Mutations in an antibody Fv against an SMI1/KNR4 family protein

The target is an SMI1/KNR4 family protein from Vibrionaceae: MNISNKAADSLRMVWLYPNSALNKKIDVSLYKELSEEIPDDILQITEIIPEKDLEKVHNAFSPYMDNSDITPFLVNYGNVVTCIGIGEHNDGFIYCYDADFGCFLLEQNIEFFLYKLVDV

The starting Fv, with VH and VL each numbered sequentially: VH: EVQLVESGGGLVQPGGSLKLSCAASGFDLEYPTINWVRQAPGKGLEWVARIWIILGKSDTYYADSVKDRFTISRDDSKNTAYLQMNNLKTEDTAVYYCARLNLSGRKREEYWGQGTLVTVSS VL: QTVVTQEPSLTVSPGGTVTLTCGSSTGAITTRNRPNWVQQKPGQAPRGLIGSTNTKLSGTPARFSGSLLGGKAALTLSGVQPEDEAEYYCLLVDRTHYVFGGGTKLTVL

Predicted complex (target, then binder):
């Protein structure tokens, strides 16, 4: 799996500082498209996907996604994963992928995404 | 070719237990959610349970009628999902289907097995 | 406990048009309920027809269409064929649960 420069730096930040994401919650109300389509109000981050498992998880999800230029890097409650853009056009963009409802762009970079997370 | 094949159905007495299997081929269970759906003789479809696993951690959901009696699980090394049914009641008599449902419509694919019959009777 | 209600049976002539409906006891159905439609013919496993309100799944004939209508989900068959005689189930997402309707038996006469 070929990871773009911005995505690679973003992943290393989360792996080095896991408390920046782990157990924090996505506030669904901040994202209009997401809040209109999914039934949950919050999506807790329950796990960080470690570097060693990244390609395995990418390969498991890519046949079921419309866009193979994203890869999961966080696991959320409720059959949701948080993904990062790994293509040239979406390098470092942050997405929410819901198994029932599809893919939703949240932020254009990891810093905005982490800043908007709410505490448990 | 994508296939889901259920097995483990049979005759069991009330209060007994059975374990159903759903063997998947042609796709990797590690990502997709797998559901159990049942149909009592002459009746409609009833959703029973759903499992989603990533990196050895699972999210499971159950219909109220089976909660605390049924346990859904998955063994990704065997590409197989299971439904452990305990304290069975006569109203649990049904054909049990496993299914990869597609509520989003994305990729346009949905898969159902052929079903396995569970009969709970004295 | 959410109850999903469908017409128990409907009859349509070959070539005719029929609309099956799906209602929820908890209120109006929206796209957040992800109404799905499943067909089952006698002695066969169920088969998915429509996902996410109106998205045709692979193999679904063009004569089938899904929509929202008056706070209900709807499945419309235009130009009904004899082989469309089957039972049709709607499926809704209700928070973490999936809930099937009681099914509509469609008779083609």

Nothing here has been assayed; all structures and effects on binding are a model's predictions.

Step 1 is R32K in CDR-L1 of VL, and the modelled interface improves. VL Arg32 hydrogen bonds to the backbone of target Ser35, Ile38 and Pro39, where a helix runs into a loop, and lies against target Glu36 and Glu37. Lysine keeps the Ser35 bond and both glutamate contacts, rests on Ile38 and leaves Pro39. The positive charge thus stays beside an acidic stretch, and the slimmer side chain may fit it more easily, though the contacts show no obvious gain. The mutation enters the working design.

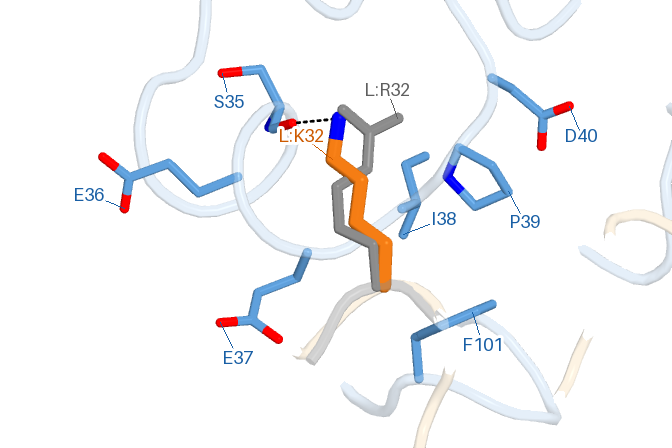
VL R32K beside target Ser35, Glu36, Glu37, Ile38 and Pro39, with the old side chain gray, the new one orange and target residues blue. Only one of the repeated predictions is pictured each time, with dashes for its possible hydrogen bonds; a bond that most other predictions lack is treated as absent in the text.

Step 2, E30K in CDR-H1 of VH, is predicted to destabilize the complex. VH Glu30 rests on target Ala60, whereas lysine finds no lasting partner. In the starting model the glutamate also forms a salt bridge with target Lys56, so reversing the charge plausibly brings like charges together along this helix. The working design keeps glutamate.

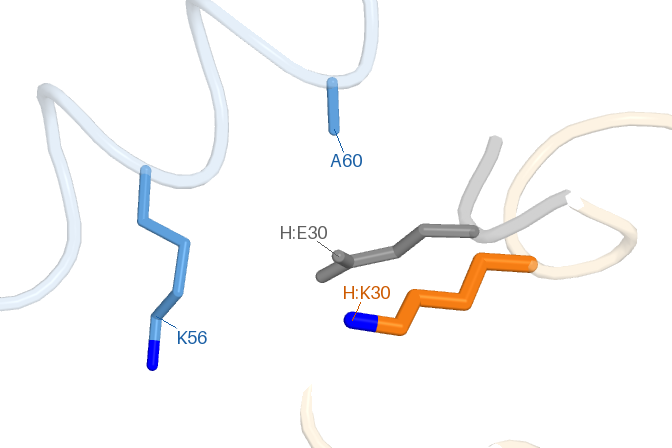
VH E30K with target Lys56 and Ala60.

Step 3 makes Y31G in VH, and the result is far superior by the score. VH Tyr31 lies against target Phe61, Tyr64, Tyr97 and Ala99, while glycine only grazes target Ala60 and Phe61. Contacts appear elsewhere, however: VH Arg100 hydrogen bonds to target Tyr64, VH Trp52 meets target Phe61, and VH Ser104 settles against target Asp100. A reasonable inference is that the tyrosine, despite its own contacts, keeps the other loops from seating well. The working design now carries VL R32K + VH Y31G.

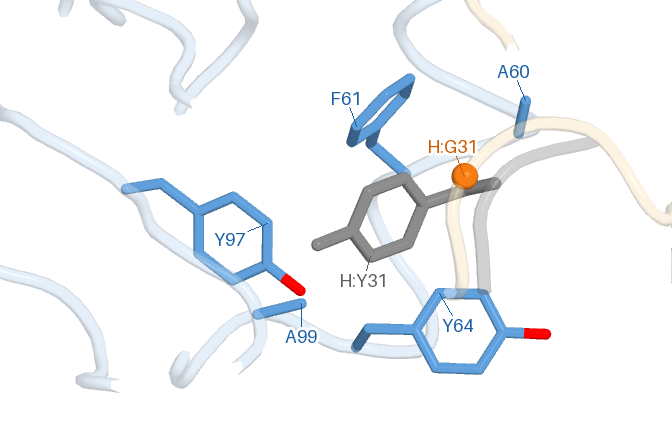
VH Y31G with target Ala60, Phe61, Tyr64, Tyr97 and Ala99.

In step 4, G105K in CDR-H3 of VH, the modelled interface deteriorates sharply. VH Gly105 has no persistent contact with the target, and lysine reaches target Glu37. Meanwhile the hydrogen bonds from VH Arg100 to target Tyr64 and from VH Lys107 to the backbone of target Met65 disappear. Glycine can adopt backbone angles that other residues resist, so it may allow the loop shape that these bonds need. The mutation is dropped.

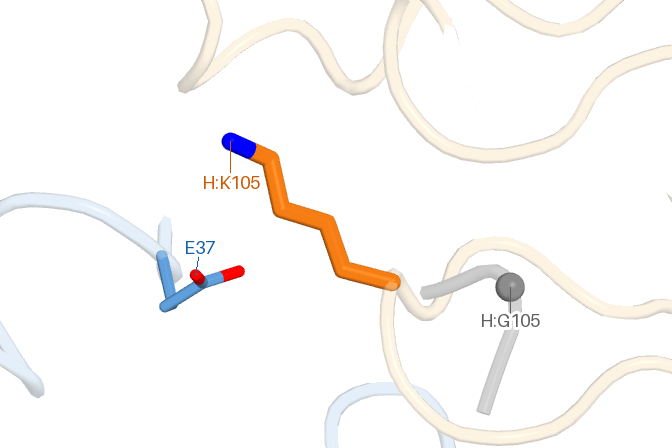
VH G105K near target Glu37, with the old binder laid onto the new pose.

Step 5 introduces I54F in CDR-H2 of VH and is predicted to destabilize the complex strongly. VH Ile54 sits on a hydrophobic patch at target Phe61 and Val75. Phenylalanine keeps both and extends to target Ile49, Val57 and Val81, and a salt bridge appears between VH Arg50 and target Asp100. Against that, VH Leu55 leaves target Glu47 and VH Asp59 loses its hydrogen bond to target Asn79. The ring may be displacing its neighbours, although the contacts alone do not explain so large a loss. Isoleucine stays.

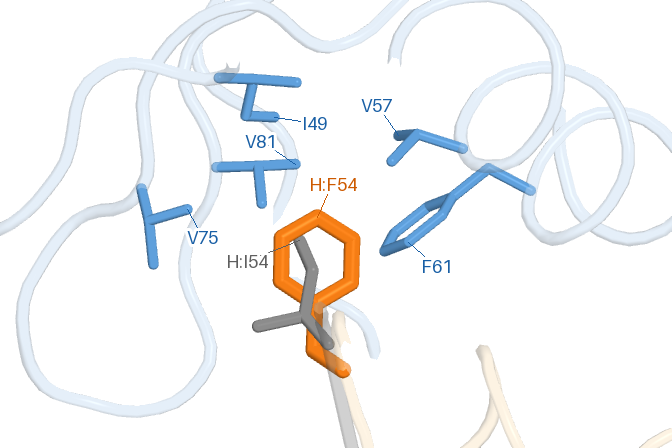
VH I54F among target Ile49, Val57, Phe61, Val75 and Val81.

Step 6, L103F in CDR-H3 of VH, is about level with the working design by the score. Leucine and phenylalanine both lean on target Asp100, whose charged side chain presumably offers a larger hydrophobic group little extra. VH Trp52 gains target Val80, while VH Lys107 packs less against target Tyr64 and Met65. The mutation is not carried forward.

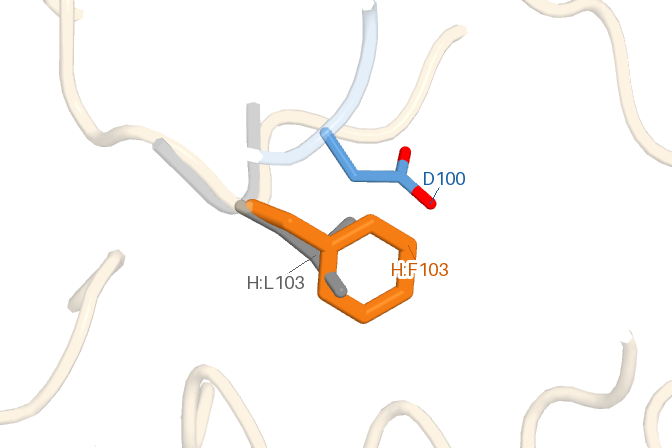
VH L103F next to target Asp100.

With L55Y in CDR-H2 of VH, step 7 is inferior by the score. VH Leu55 fits among target Glu47, Ile49, Asp53 and Val57. Tyrosine adds a hydrogen bond to Asp53 and reaches target Pro50 and Val75, but it gives up Ile49, and the bond from VH Asp59 to target Asn79 is lost. The new polar contact apparently does not repay the altered fit, and leucine remains.

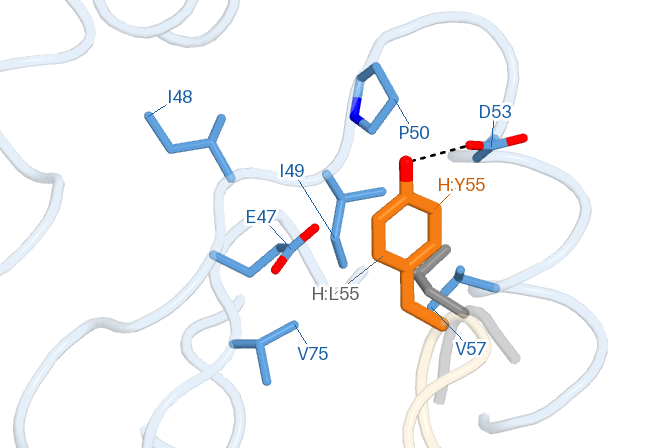
VH L55Y with target Glu47, Ile49, Pro50, Asp53, Val57 and Val75.

Step 8 is K107L in CDR-H3 of VH, and the modelled interface deteriorates greatly. VH Lys107 runs along target Pro63, Tyr64 and Met65 and hydrogen bonds to the Met65 backbone. Leucine, whose side chain cannot donate such a bond, touches target Tyr97 instead. VH Arg100 also loses its bond to target Tyr64. This suggests that lysine's long stem and polar tip help anchor the loop, and the working design retains it.

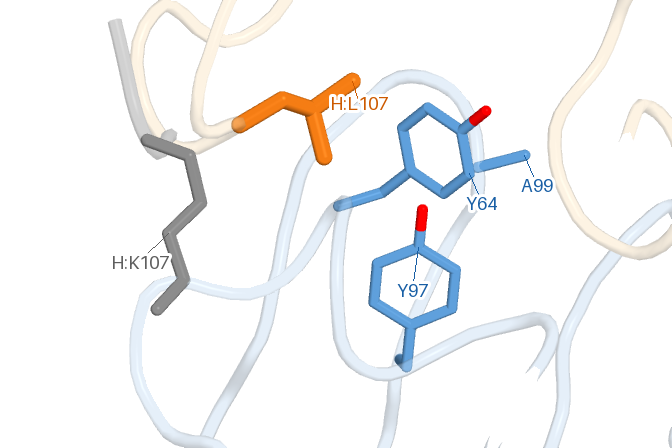
VH K107L with target Tyr64, Tyr97 and Ala99, the old binder superimposed on the new pose.

Step 9, L55G in VH, proves far inferior by the score. Where leucine fills the space among target Glu47, Ile49, Asp53 and Val57, glycine makes only glancing contact and misses Ile49 altogether. VH Asp59 again loses its bond to target Asn79. Removing the side chain probably uncovers hydrophobic surface and loosens CDR-H2, so this position seems to need some bulk. The mutation is discarded.

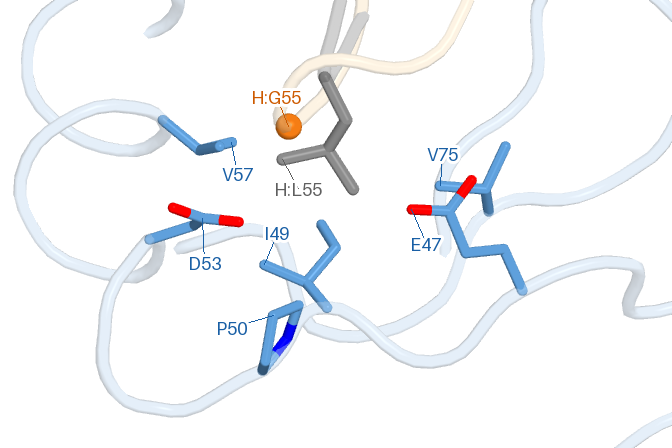
VH L55G facing target Glu47, Ile49, Asp53 and Val57.

Step 10 applies K32R in VL, which is predicted to destabilize the complex. In the current working design, VL Lys32 hydrogen bonds to the backbone of target Ser35 and Ile38. Arginine makes those bonds and adds one to target Pro39, but its packing shifts from Ile38 to Pro39, and both VH Ser104 and VL Arg34 stop resting on target Asp100. The result agrees with step 1 and suggests that fit matters more here than an extra hydrogen bond. Lysine is kept.

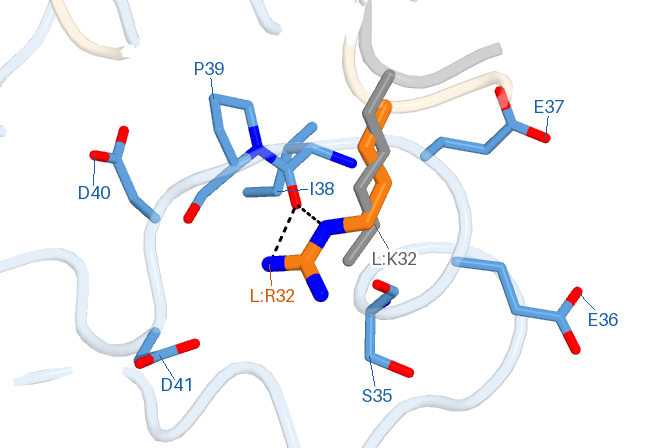
VL K32R along target Ser35, Glu36, Glu37, Ile38 and Pro39.

In step 11, P32Y in CDR-H1 of VH, the modelled interface deteriorates markedly. Proline and tyrosine both lie against target Tyr64. With tyrosine, though, VH Arg100 no longer packs against that ring and VH Leu55 leaves target Glu47, while target Asn79 bonds to VH Thr33 in place of VH Asp59. Added bulk or the loss of proline's backbone constraint could be responsible. The working design is unchanged.

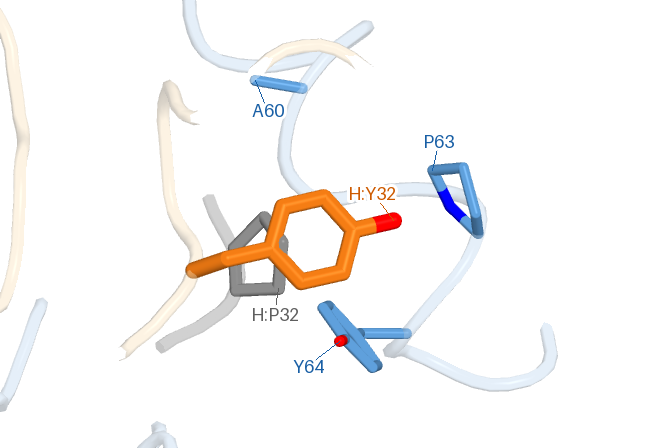
VH P32Y with target Ala60, Pro63 and Tyr64.

Step 12 puts P32L at the same VH position and is far inferior by the score. Leucine also preserves the contact with target Tyr64, yet VH Trp52 comes off target Phe61, and VH Asp59 trades its bond to target Asn79 for one to the backbone of target Gly78. Since an aromatic and an aliphatic replacement both fare badly, proline's compact, rigid ring is probably what counts. It stays in place.

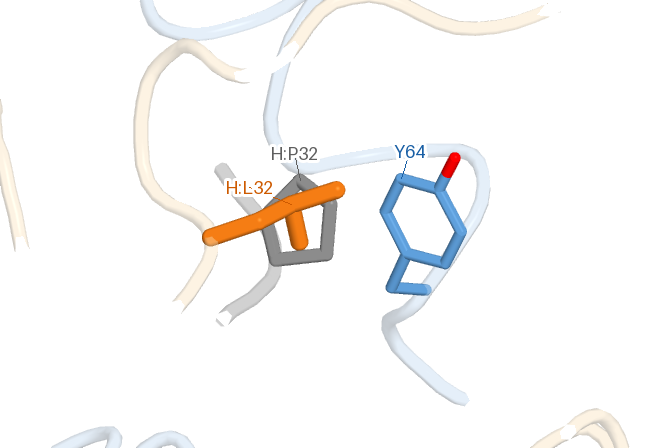
VH P32L against target Tyr64.

Step 13, E30F in VH, is predicted to destabilize the complex substantially. Phenylalanine keeps glutamate's contact with target Ala60 and adds target Val57, but packing is lost between VH Leu55 and target Glu47 and between VH Ser104 and target Asp100. Together with step 2, this hints that an acidic residue suits the surroundings of target Lys56, even though the working design shows no steady salt bridge there. Glutamate is retained.

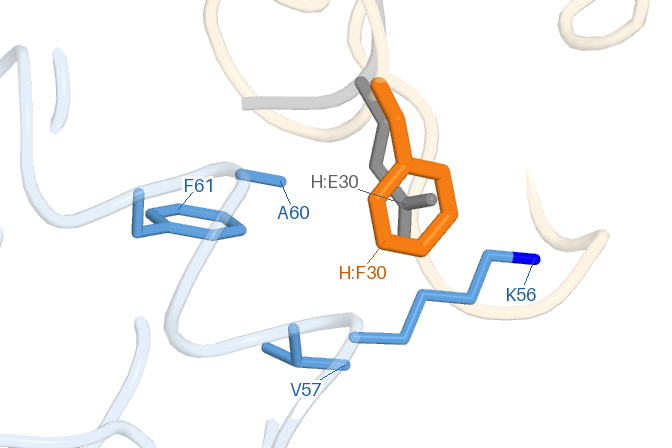
VH E30F with target Lys56, Val57, Ala60 and Phe61.

Step 14 makes R100P in CDR-H3 of VH, and the modelled interface deteriorates. VH Arg100 both lies against target Tyr64 and hydrogen bonds to it, whereas proline holds no regular contact. VH Lys107 also loses its packing on Tyr64 and its bond to the backbone of target Met65. A new salt bridge from VH Arg50 to target Asp100 evidently does not compensate. As in step 8, VH Arg100 and Lys107 seem to support each other, and arginine remains.

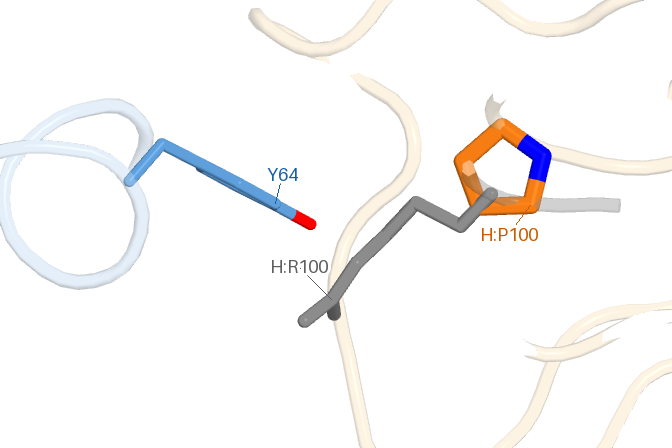
VH R100P beside target Tyr64.

Step 15, L55W in VH, comes out inferior by the score. Tryptophan keeps leucine's contacts with target Glu47, Ile49, Asp53 and Val57, adds target Pro50 and hydrogen bonds to Asp53. As with tyrosine and glycine here, the bond from VH Asp59 to target Asn79 disappears. Large rings seem to cover this site better than no side chain does, but leucine may be the size that leaves the rest of the loop in position. The mutation is not adopted.

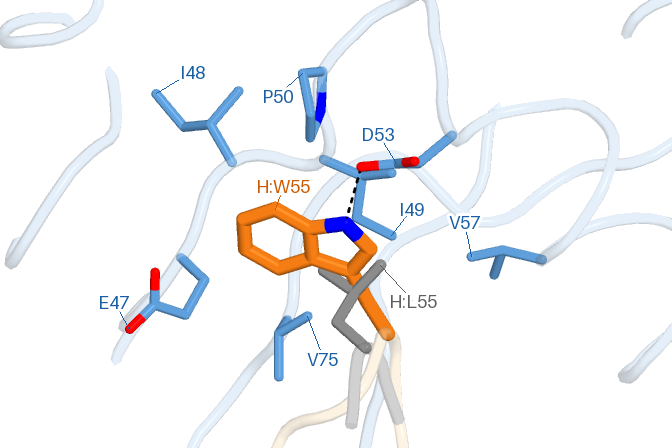
VH L55W among target Glu47, Ile49, Pro50, Asp53 and Val57.

Step 16 is G31T in VH, which is predicted to destabilize the complex severely. Where glycine only brushes the surface, threonine presses on target Ala60, Phe61 and Tyr64 and hydrogen bonds to the Ala60 backbone. VH Glu30 loses its contact with Ala60, and the bond from VH Arg100 to target Tyr64, gained in step 3, vanishes. That bond is absent with both tyrosine and threonine, which supports the idea that a side chain here gets in the way. Glycine stays.

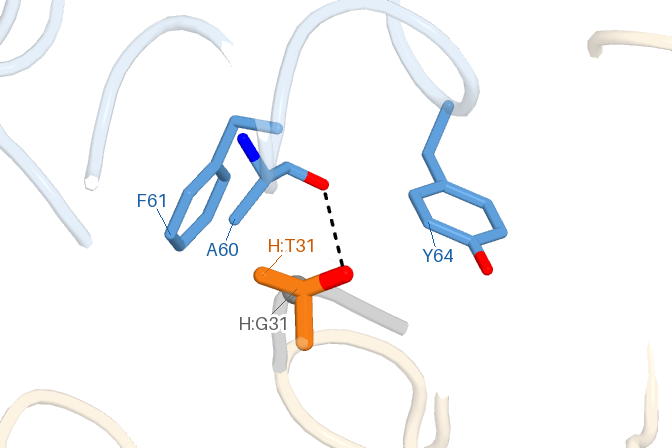
VH G31T with target Ala60, Phe61 and Tyr64.

The best design overall is VL R32K + VH Y31G. It is far superior to the start by the score, and its interface is predicted with moderate confidence.

Its sequence: VH: EVQLVESGGGLVQPGGSLKLSCAASGFDLEGPTINWVRQAPGKGLEWVARIWIILGKSDTYYADSVKDRFTISRDDSKNTAYLQMNNLKTEDTAVYYCARLNLSGRKREEYWGQGTLVTVSS VL: QTVVTQEPSLTVSPGGTVTLTCGSSTGAITTKNRPNWVQQKPGQAPRGLIGSTNTKLSGTPARFSGSLLGGKAALTLSGVQPEDEAEYYCLLVDRTHYVFGGGTKLTVL

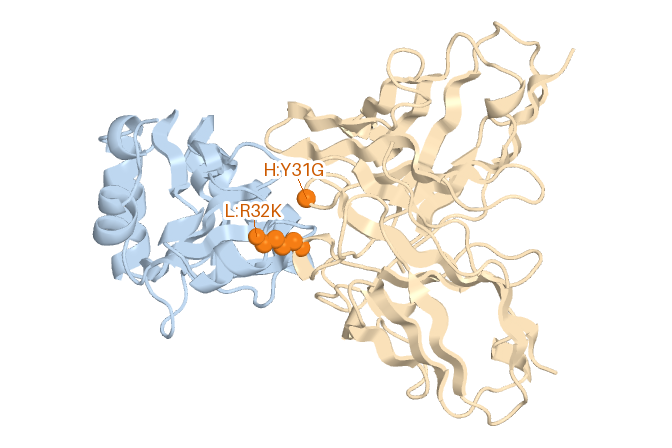
The whole final complex, with the target pale blue, the binder pale orange and the side chains that differ from the start as orange spheres.

Around target Phe61 and Tyr64, the predictions favor a compact CDR-H1, with glutamate at VH 30, glycine at VH 31 and proline at VH 32. They also favor long, hydrogen-bonding side chains in CDR-H3, where VH Arg100 holds target Tyr64 and VH Lys107 reaches the backbone of target Met65, with glycine kept at VH 105. The hydrophobic surface at target Ile49, Val57, Phe61 and Val75 is best served by the medium-sized aliphatic VH Ile54 and Leu55, while VH 103 accepts leucine or phenylalanine. Beside target Glu36 and Glu37, lysine is preferred to arginine at VL 32.

Other positions carry the modelled interface but are never varied. VH Trp52 lies on target Phe61 and Val81, and VH Lys57 and VL Arg34 form salt bridges with target Glu47 and Glu37, respectively. VH Asp59 hydrogen bonds to target Asn79, as VH Ser104 and VL Tyr98 do to target Asp100.

The predictions disfavor adding side chains at VH 31 or 105, placing aromatic rings at VH 30, 32, 54 or 55, reversing the charge at VH 30, stripping VH 55 to glycine, and removing the basic side chains at VH 100 or 107. On this target, extra contacts at a mutated residue often come with a poorer prediction, so each mutation is best judged along with what its neighbours lose.